Editing a nanobody against a HIT domain-containing protein

An arginine on a helix stood out at this site on the target, a HIT domain-containing protein from Pseudomonadota. The starting nanobody gathered framework, CDR2 and CDR3 residues around it and reached onward to an adjoining strand and nearby loops. All structures and binding effects described here were computed, and none was measured.

Target sequence: MHKPFELDRQLLADTLPVGDLPMCRVLLMNDSRYPWLVLVPRRSGLVELDALDRHDRIAVMDDVHCATGALRRACSIDKINLGALGNVVRQLHLHVIGRTHADRAWPAPVWGNGSAIAYPQDAASTRVSTLAGYLAVTRDFRVTEGD

Starting nanobody: QVQLVESGGGPVEAGGSLRLSCAASGRDIDGYFMAWFRQAPGKEREFLSVLNWLSGSASIADSVKGRFTMSRDPAKITVYLQMNGLKPEDTAVYYCAAGRFKGKRPVDRPESYDDWGQGTQVTVSS

The predicted pose of the binder on its target:
Amino acid sequence: MHKPFELDRQLLADTLPVGDLPMCRVLLMNDSRYPWLVLVPRRSGLVELDALDRHDRIAVMDDVHCATGALRRACSIDKINLGALGNVVRQLHLHVIGRTHADRAWPAPVWGNGSAIAYPQDAASTRVSTLAGYLAVTRDFRVTEGD
Amino acid sequence: QVQLVESGGGPVEAGGSLRLSCAASGRDIDGYFMAWFRQAPGKEREFLSVLNWLSGSASIADSVKGRFTMSRDPAKITVYLQMNGLKPEDTAVYYCAAGRFKGKRPVDRPESYDDWGQGTQVTVSS
Repeated sequence: MHKPFELDRQLLADTLPVGDLPMCRVLLMNDSRYPWLVLVPRRSGLVELDALDRHDRIAVMDDVHCATGALRRACSIDKINLGALGNVVRQLHLHVIGRTHADRAWPAPVWGNGSAIAYPQDAASTRVSTLAGYLAVTRDFRVTEGD
Repeated sequence: QVQLVESGGGPVEAGGSLRLSCAASGRDIDGYFMAWFRQAPGKEREFLSVLNWLSGSASIADSVKGRFTMSRDPAKITVYLQMNGLKPEDTAVYYCAAGRFKGKRPVDRPESYDDWGQGTQVTVSS
């Protein structure tokens, strides 16, 4: 139970690092169709939210609150979608997705709706930097090393 | 379509090191994940490592963790597999692969990769 936290290989491959909030690693889903953060609680072996104690569950939701705020400040958003699926990647991760009435999947969930469109390099760097900046204003936030 | 050319294979003594290279060309690979696989005679292709081209982040299969590392050079549009502590069981043809990010593609499966190099032989003698 004391193994170091390690990000799932599939999540690492599918996302761009943003930084760390007090409880969660913050990632940007590499799908430019939606402003889409993925929050991964930094606990080794964690698969389900109910495996956390109350204190840690609150910390996760505080991080979700911060992520929501960063998305609203960075993007025009009609609705936030929040979900934790995990049928493919078992490591617990929470999706925080900015939605608009004009986005490709509206009103359906983003899953199963077309193929992801990767960010171009400059757009990726800009969005990561912008989101990191907004996260840093609101909580103890650490930019992911190598930025 | 991404063109991939591996190099750096060859004979090496047990305990030795090799660095494989895979140069990519033909199109912009910003939206790609790059991987190394190997195939020993009579065996299926084995996943070794994957790198997210855009972020530069890499993950290594458990079977070779601690001995192999994957990296890239963005200026040369090249990925590398550094192999240390080589053993005779590492003898195989090593393949570079590129998969276009489309979401929900299992990165450790050969079927997730659109483009493959011709392979480079690594032979580890005892």

Numbering is sequential along each chain, with no antibody scheme. Every edit was made in the nanobody, and each design was compared with the parent sequence, meaning the best one up to that point.

Design 1. Glycine in place of Ser55 in CDR2, with tyrosine in place of Lys102 in CDR3, ranked far worse. Ser55 had rested against target Pro17, and Lys102 had shared a main-chain hydrogen bond with target Ala116. The variant could not be placed reliably on the target, so added flexibility and aromatic bulk both remained possible causes.

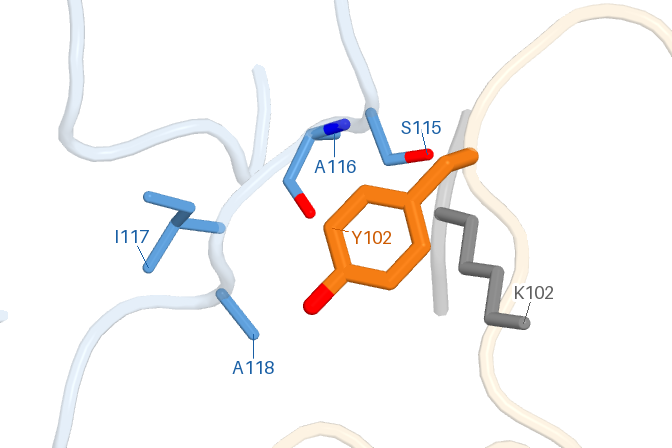
Tyrosine in place of Lys102, overlaid on the parent pose near target Ser115 to Ala118, with the old side chain gray, the new one orange and the target blue. The close-ups each come from a single predicted structure, whose polar contacts are dashed; the text goes by what most predictions agree on, which may be fewer bonds.

Design 2. With leucine in place of Phe101 in CDR3, the design ranked far worse. The ring had lain against target Asp14, Asn30, Ala116 and Ala118, spanning the helix and neighbouring loops. No dependable binding mode emerged for leucine, which suggested that hydrophobicity alone could not replace a broad, flat ring.

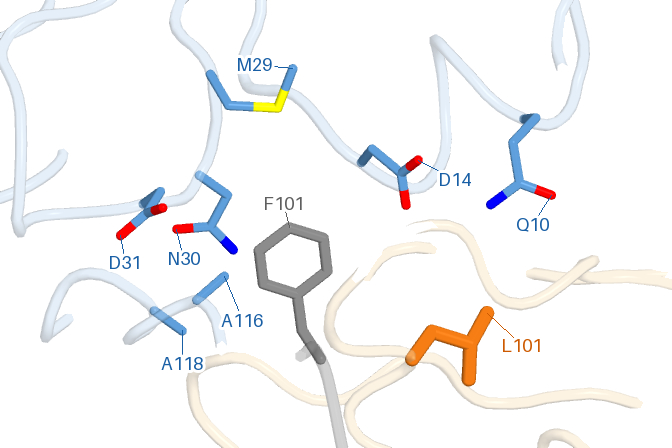
Leucine in place of Phe101, overlaid on the parent pose near target Asp14, Asn30, Ala116 and Ala118.

Design 3. Leucine in place of Ser59 in CDR2 also ranked far worse. The serine had sat against target Arg9 and hydrogen-bonded to it. The new geometry was uncertain, but leucine offered no hydroxyl and may have crowded the arginine.

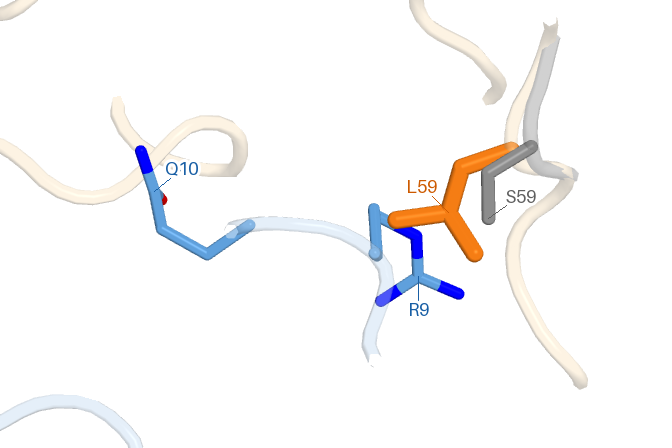
Leucine in place of Ser59, overlaid on the parent pose beside target Arg9 and Gln10.

Design 4. Isoleucine in place of Ser57 in CDR2 came with glutamine in place of Phe101, and the pair ranked far worse. Ser57 had touched target Leu12, but neither new side chain could be located with confidence. Losing the ring was a plausible cause, although the isoleucine's share could not be separated.

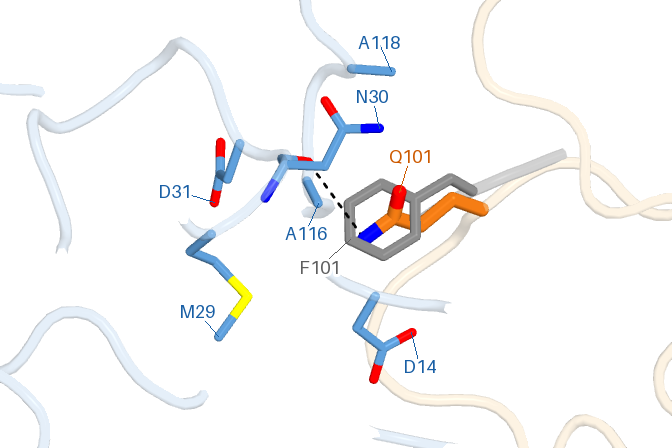
Glutamine in place of Phe101, near target Asp14, Asn30, Ala116 and Ala118.

Design 5. Combining glycine in place of Ser55 with leucine in place of Phe101 ranked far worse. The model left it unclear what became of the contacts at target Pro17 and around Asn30. Leucine had been very costly alone, so this showed only that glycine did not rescue it.

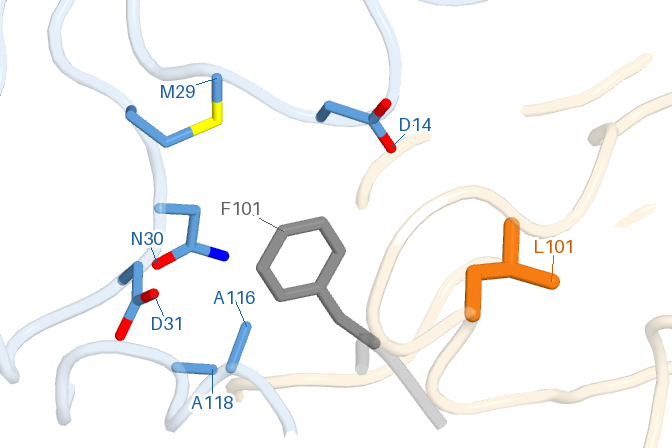
Leucine in place of Phe101, superposed on the parent pose by target Asp14, Asn30, Ala116 and Ala118.

Design 6. The design with isoleucine in place of Asn52 in CDR2 ranked far worse. The asparagine had hydrogen-bonded to the backbone of target Leu12, Ala13 and Thr15, where the helix gave way to the strand. No trustworthy complex was obtained, probably because a hydrocarbon side chain could not satisfy those polar groups.

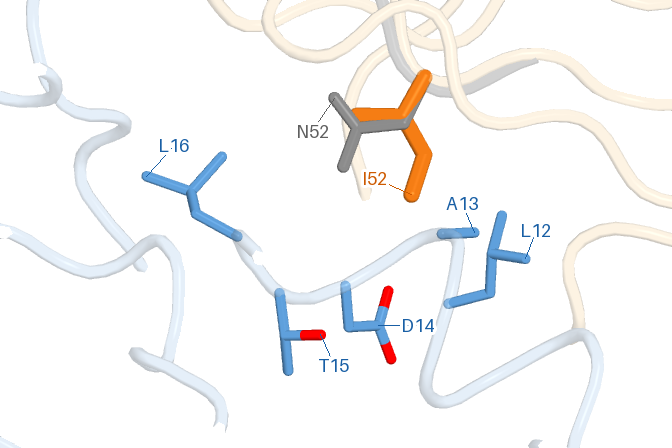
Isoleucine in place of Asn52, overlaid on the parent pose beside target Leu12 to Leu16.

Design 7. Arginine in place of Val107 in CDR3 ranked far worse. Valine had nestled against target Arg9, Gln10 and Ala13, with its backbone hydrogen-bonded to Gln10. The variant's placement was unresolved, but a long, positive side chain seemed a poor match for a snug spot beside another arginine.

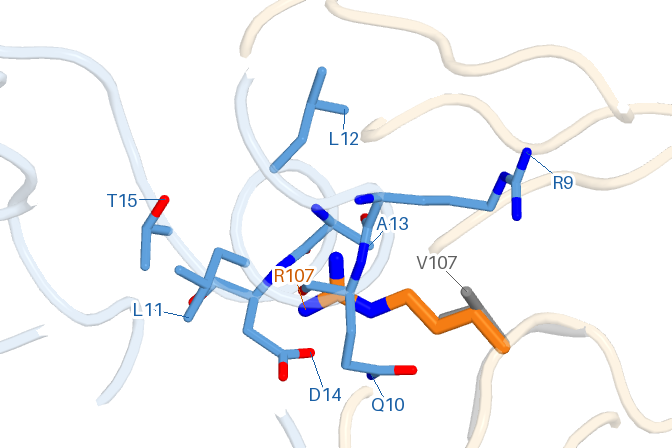
Arginine in place of Val107, overlaid on the parent pose along target Arg9 to Thr15.

Design 8. Together, threonine in place of Ser57 and arginine in place of Phe101 ranked worse. Arginine could in principle have paired with target Asp14, which the ring had touched, but the model was too uncertain to show that or any threonine contact with target Leu12. Neither edit could be blamed alone.

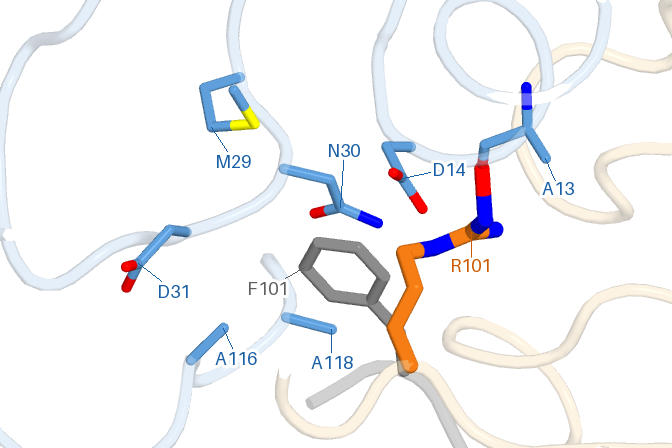
Arginine in place of Phe101, near target Asp14, Asn30, Asp31 and Ala116.

Design 9. Alanine in place of Gly31 in CDR1, with leucine in place of Ser57, ranked far better, and both edits entered the parent sequence. Leu57 kept the serine's contact with target Leu12 and extended to Pro17, while Ala31, like the glycine, only grazed target Ala118. The main-chain bond from Lys102 to target Ala116 was lost. Fuller cover of a hydrophobic patch was the likeliest explanation for the gain, but alanine may also have steadied CDR1, and neither edit was tested alone.

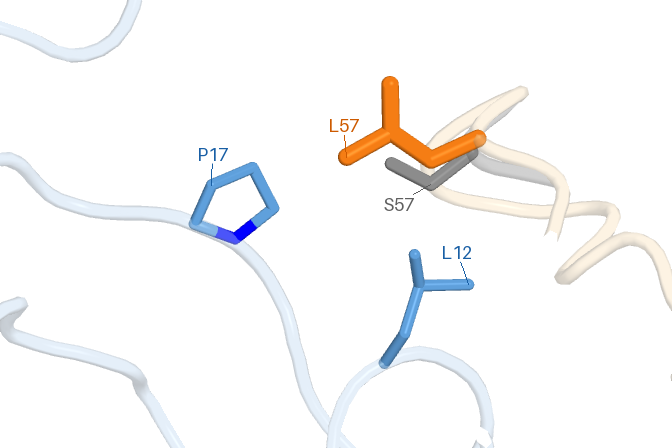
Leucine in place of Ser57, beside target Leu12 and Pro17.

Design 10. Threonine in place of Asp28 in CDR1 ranked better and was carried forward. Neither residue made lasting contact with the target, and elsewhere the binder's Leu54 slipped away from target Ala124. The contacts did not explain the improvement.

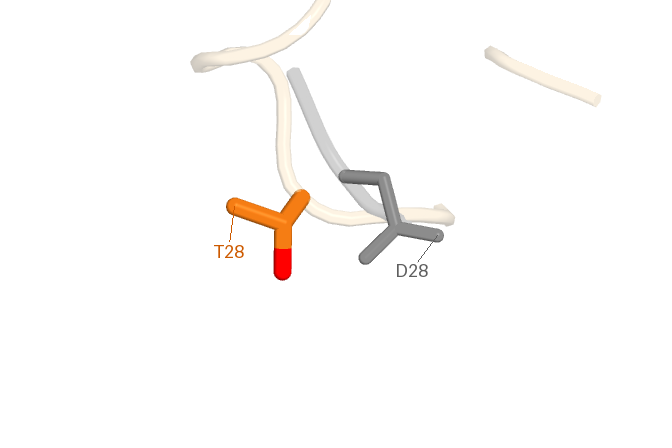
Threonine in place of Asp28, with no target residue near enough to be drawn.

Design 11. With methionine in place of Phe101, the design ranked worse. In the parent sequence the ring now met target Asp14, Asn30 and Ala116. Methionine retained Asn30 and Ala116 but lost Asp14, so its slender, flexible chain apparently covered this surface less well.

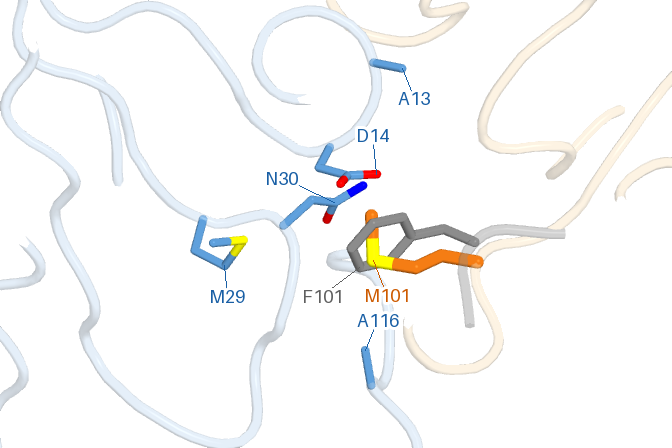
Methionine in place of Phe101, near target Asp14, Asn30 and Ala116.

Design 12. Phenylalanine in place of Lys104 in CDR3 left the ranking essentially unchanged and was not kept. The lysine had no persistent partner, whereas the ring reached target Val88. That extra hydrophobic contact brought no evident gain in predicted binding.

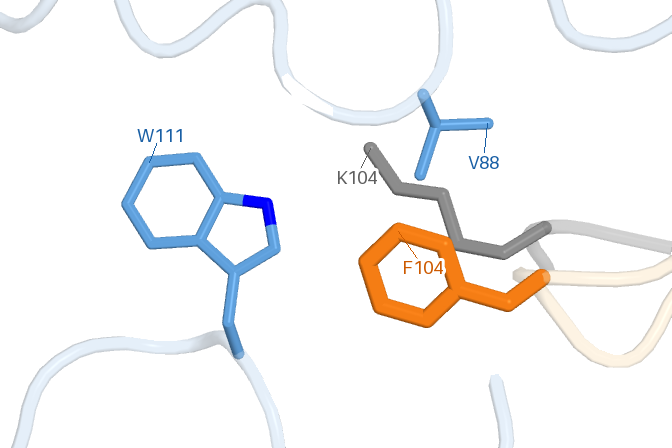
Phenylalanine in place of Lys104, near target Val88 and Trp111.

Design 13. Glycine in place of Phe101 ranked worse. The contacts with target Asp14, Asn30 and Ala116 disappeared, as did the hydrogen bond from the binder's Arg105 backbone to target Gln10. The phenylalanine may therefore have helped to hold CDR3 in shape as well as covering the target.

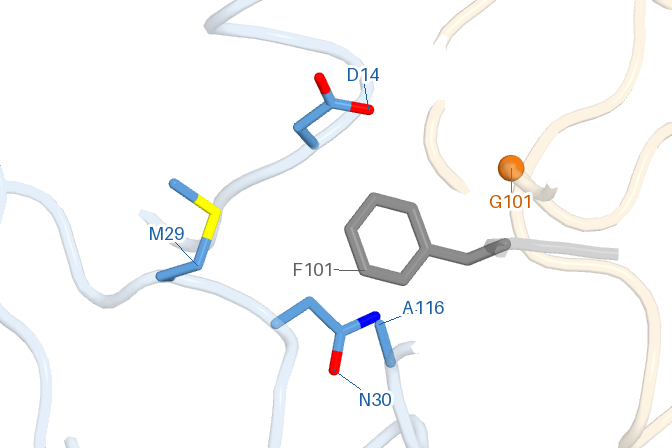
Glycine in place of Phe101, near target Asp14, Met29, Asn30 and Ala116.

Design 14. The design with asparagine in place of Phe33 in CDR1 ranked better and became the parent sequence. The phenylalanine had made no consistent contact with the target. Asparagine just brushed target Ala13, and the binder's Leu54 regained target Ala124. Removing unused bulk may have let the neighbouring CDR2 settle more comfortably.

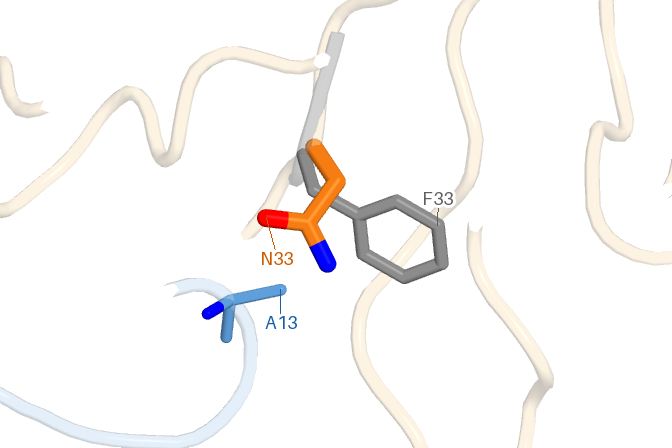
Asparagine in place of Phe33, beside target Ala13.

Design 15. Serine in place of Asn52 ranked far worse. The hydrogen bonds to the backbone of target Leu12, Ala13 and Thr15 gave way to a glancing touch on Ala13, and the binder's Phe101 lost target Ala116. Serine was polar but presumably too short. Taken with the isoleucine result, this pointed to a need for both the reach and the amide of asparagine.

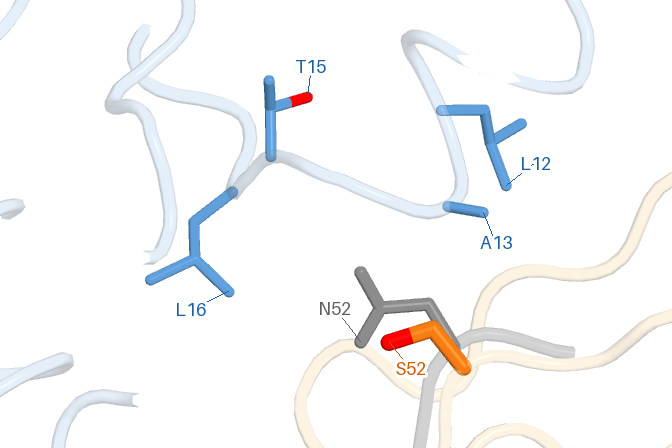
Serine in place of Asn52, near target Leu12, Ala13, Thr15 and Leu16.

Design 16. Leucine in place of Asn33 ranked worse, so asparagine stayed. Leucine made fuller contact with target Ala13, and the binder's Asp30 picked up target Gln121, but these additions did not account for the decline. Since asparagine outranked both phenylalanine and leucine, the position seemed to prefer a smaller, polar residue.

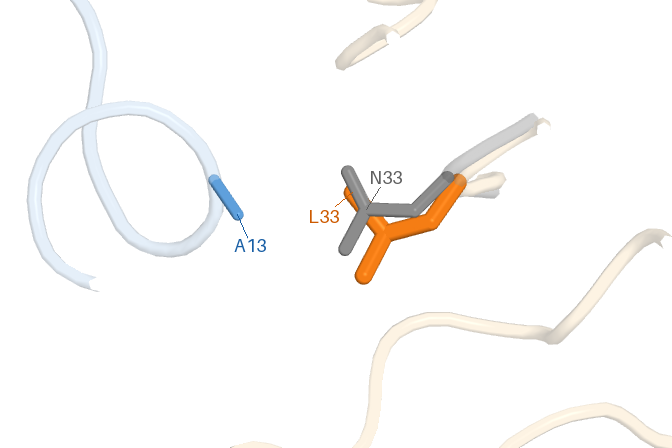
Leucine in place of Asn33, beside target Ala13.

Design 14 was the best overall. It carried Thr28, Ala31, Asn33 and Leu57 and ranked far better than the start. Its interface was predicted with confidence and again included the main-chain bond between binder Lys102 and target Ala116.

Final nanobody: QVQLVESGGGPVEAGGSLRLSCAASGRTIDAYNMAWFRQAPGKEREFLSVLNWLSGLASIADSVKGRFTMSRDPAKITVYLQMNGLKPEDTAVYYCAAGRFKGKRPVDRPESYDDWGQGTQVTVSS

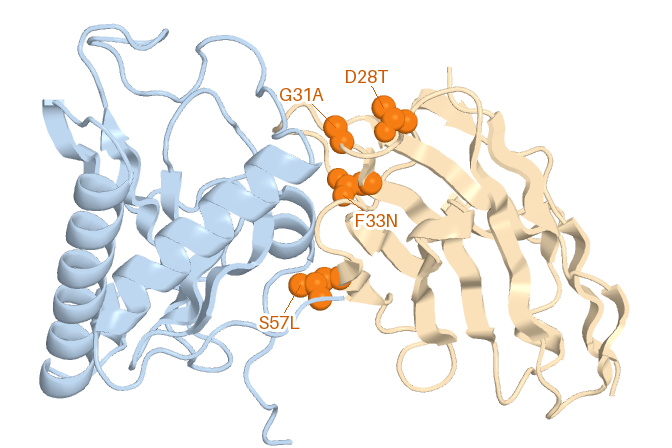
The whole final complex, with the target pale blue, the nanobody pale orange and the side chains changed from the start as orange spheres.

The predictions favored a binder that enclosed target Arg9, using Phe47, Val50 and a compact, hydrophobic Val107, with hydrogen bonds from a small, polar Ser59 and the Ile60 backbone. Nearby, binder Lys65 formed a salt bridge with target Glu6, and the Arg105 and Val107 backbones held target Gln10, although the framework residues and Val50 were never varied. The models also called for an asparagine at binder position 52 to meet the backbone at the helix end, and a phenylalanine at 101 to span target Asp14, Asn30 and Ala116. Leucine at 57, over target Leu12 and Pro17, was favored in company with Ala31, as were threonine at 28 and a modest polar side chain at 33. The choices to avoid were non-aromatic residues at 101, loss of the amide at 52, hydrophobic bulk at 59 or 33, and a long, positive side chain at 107.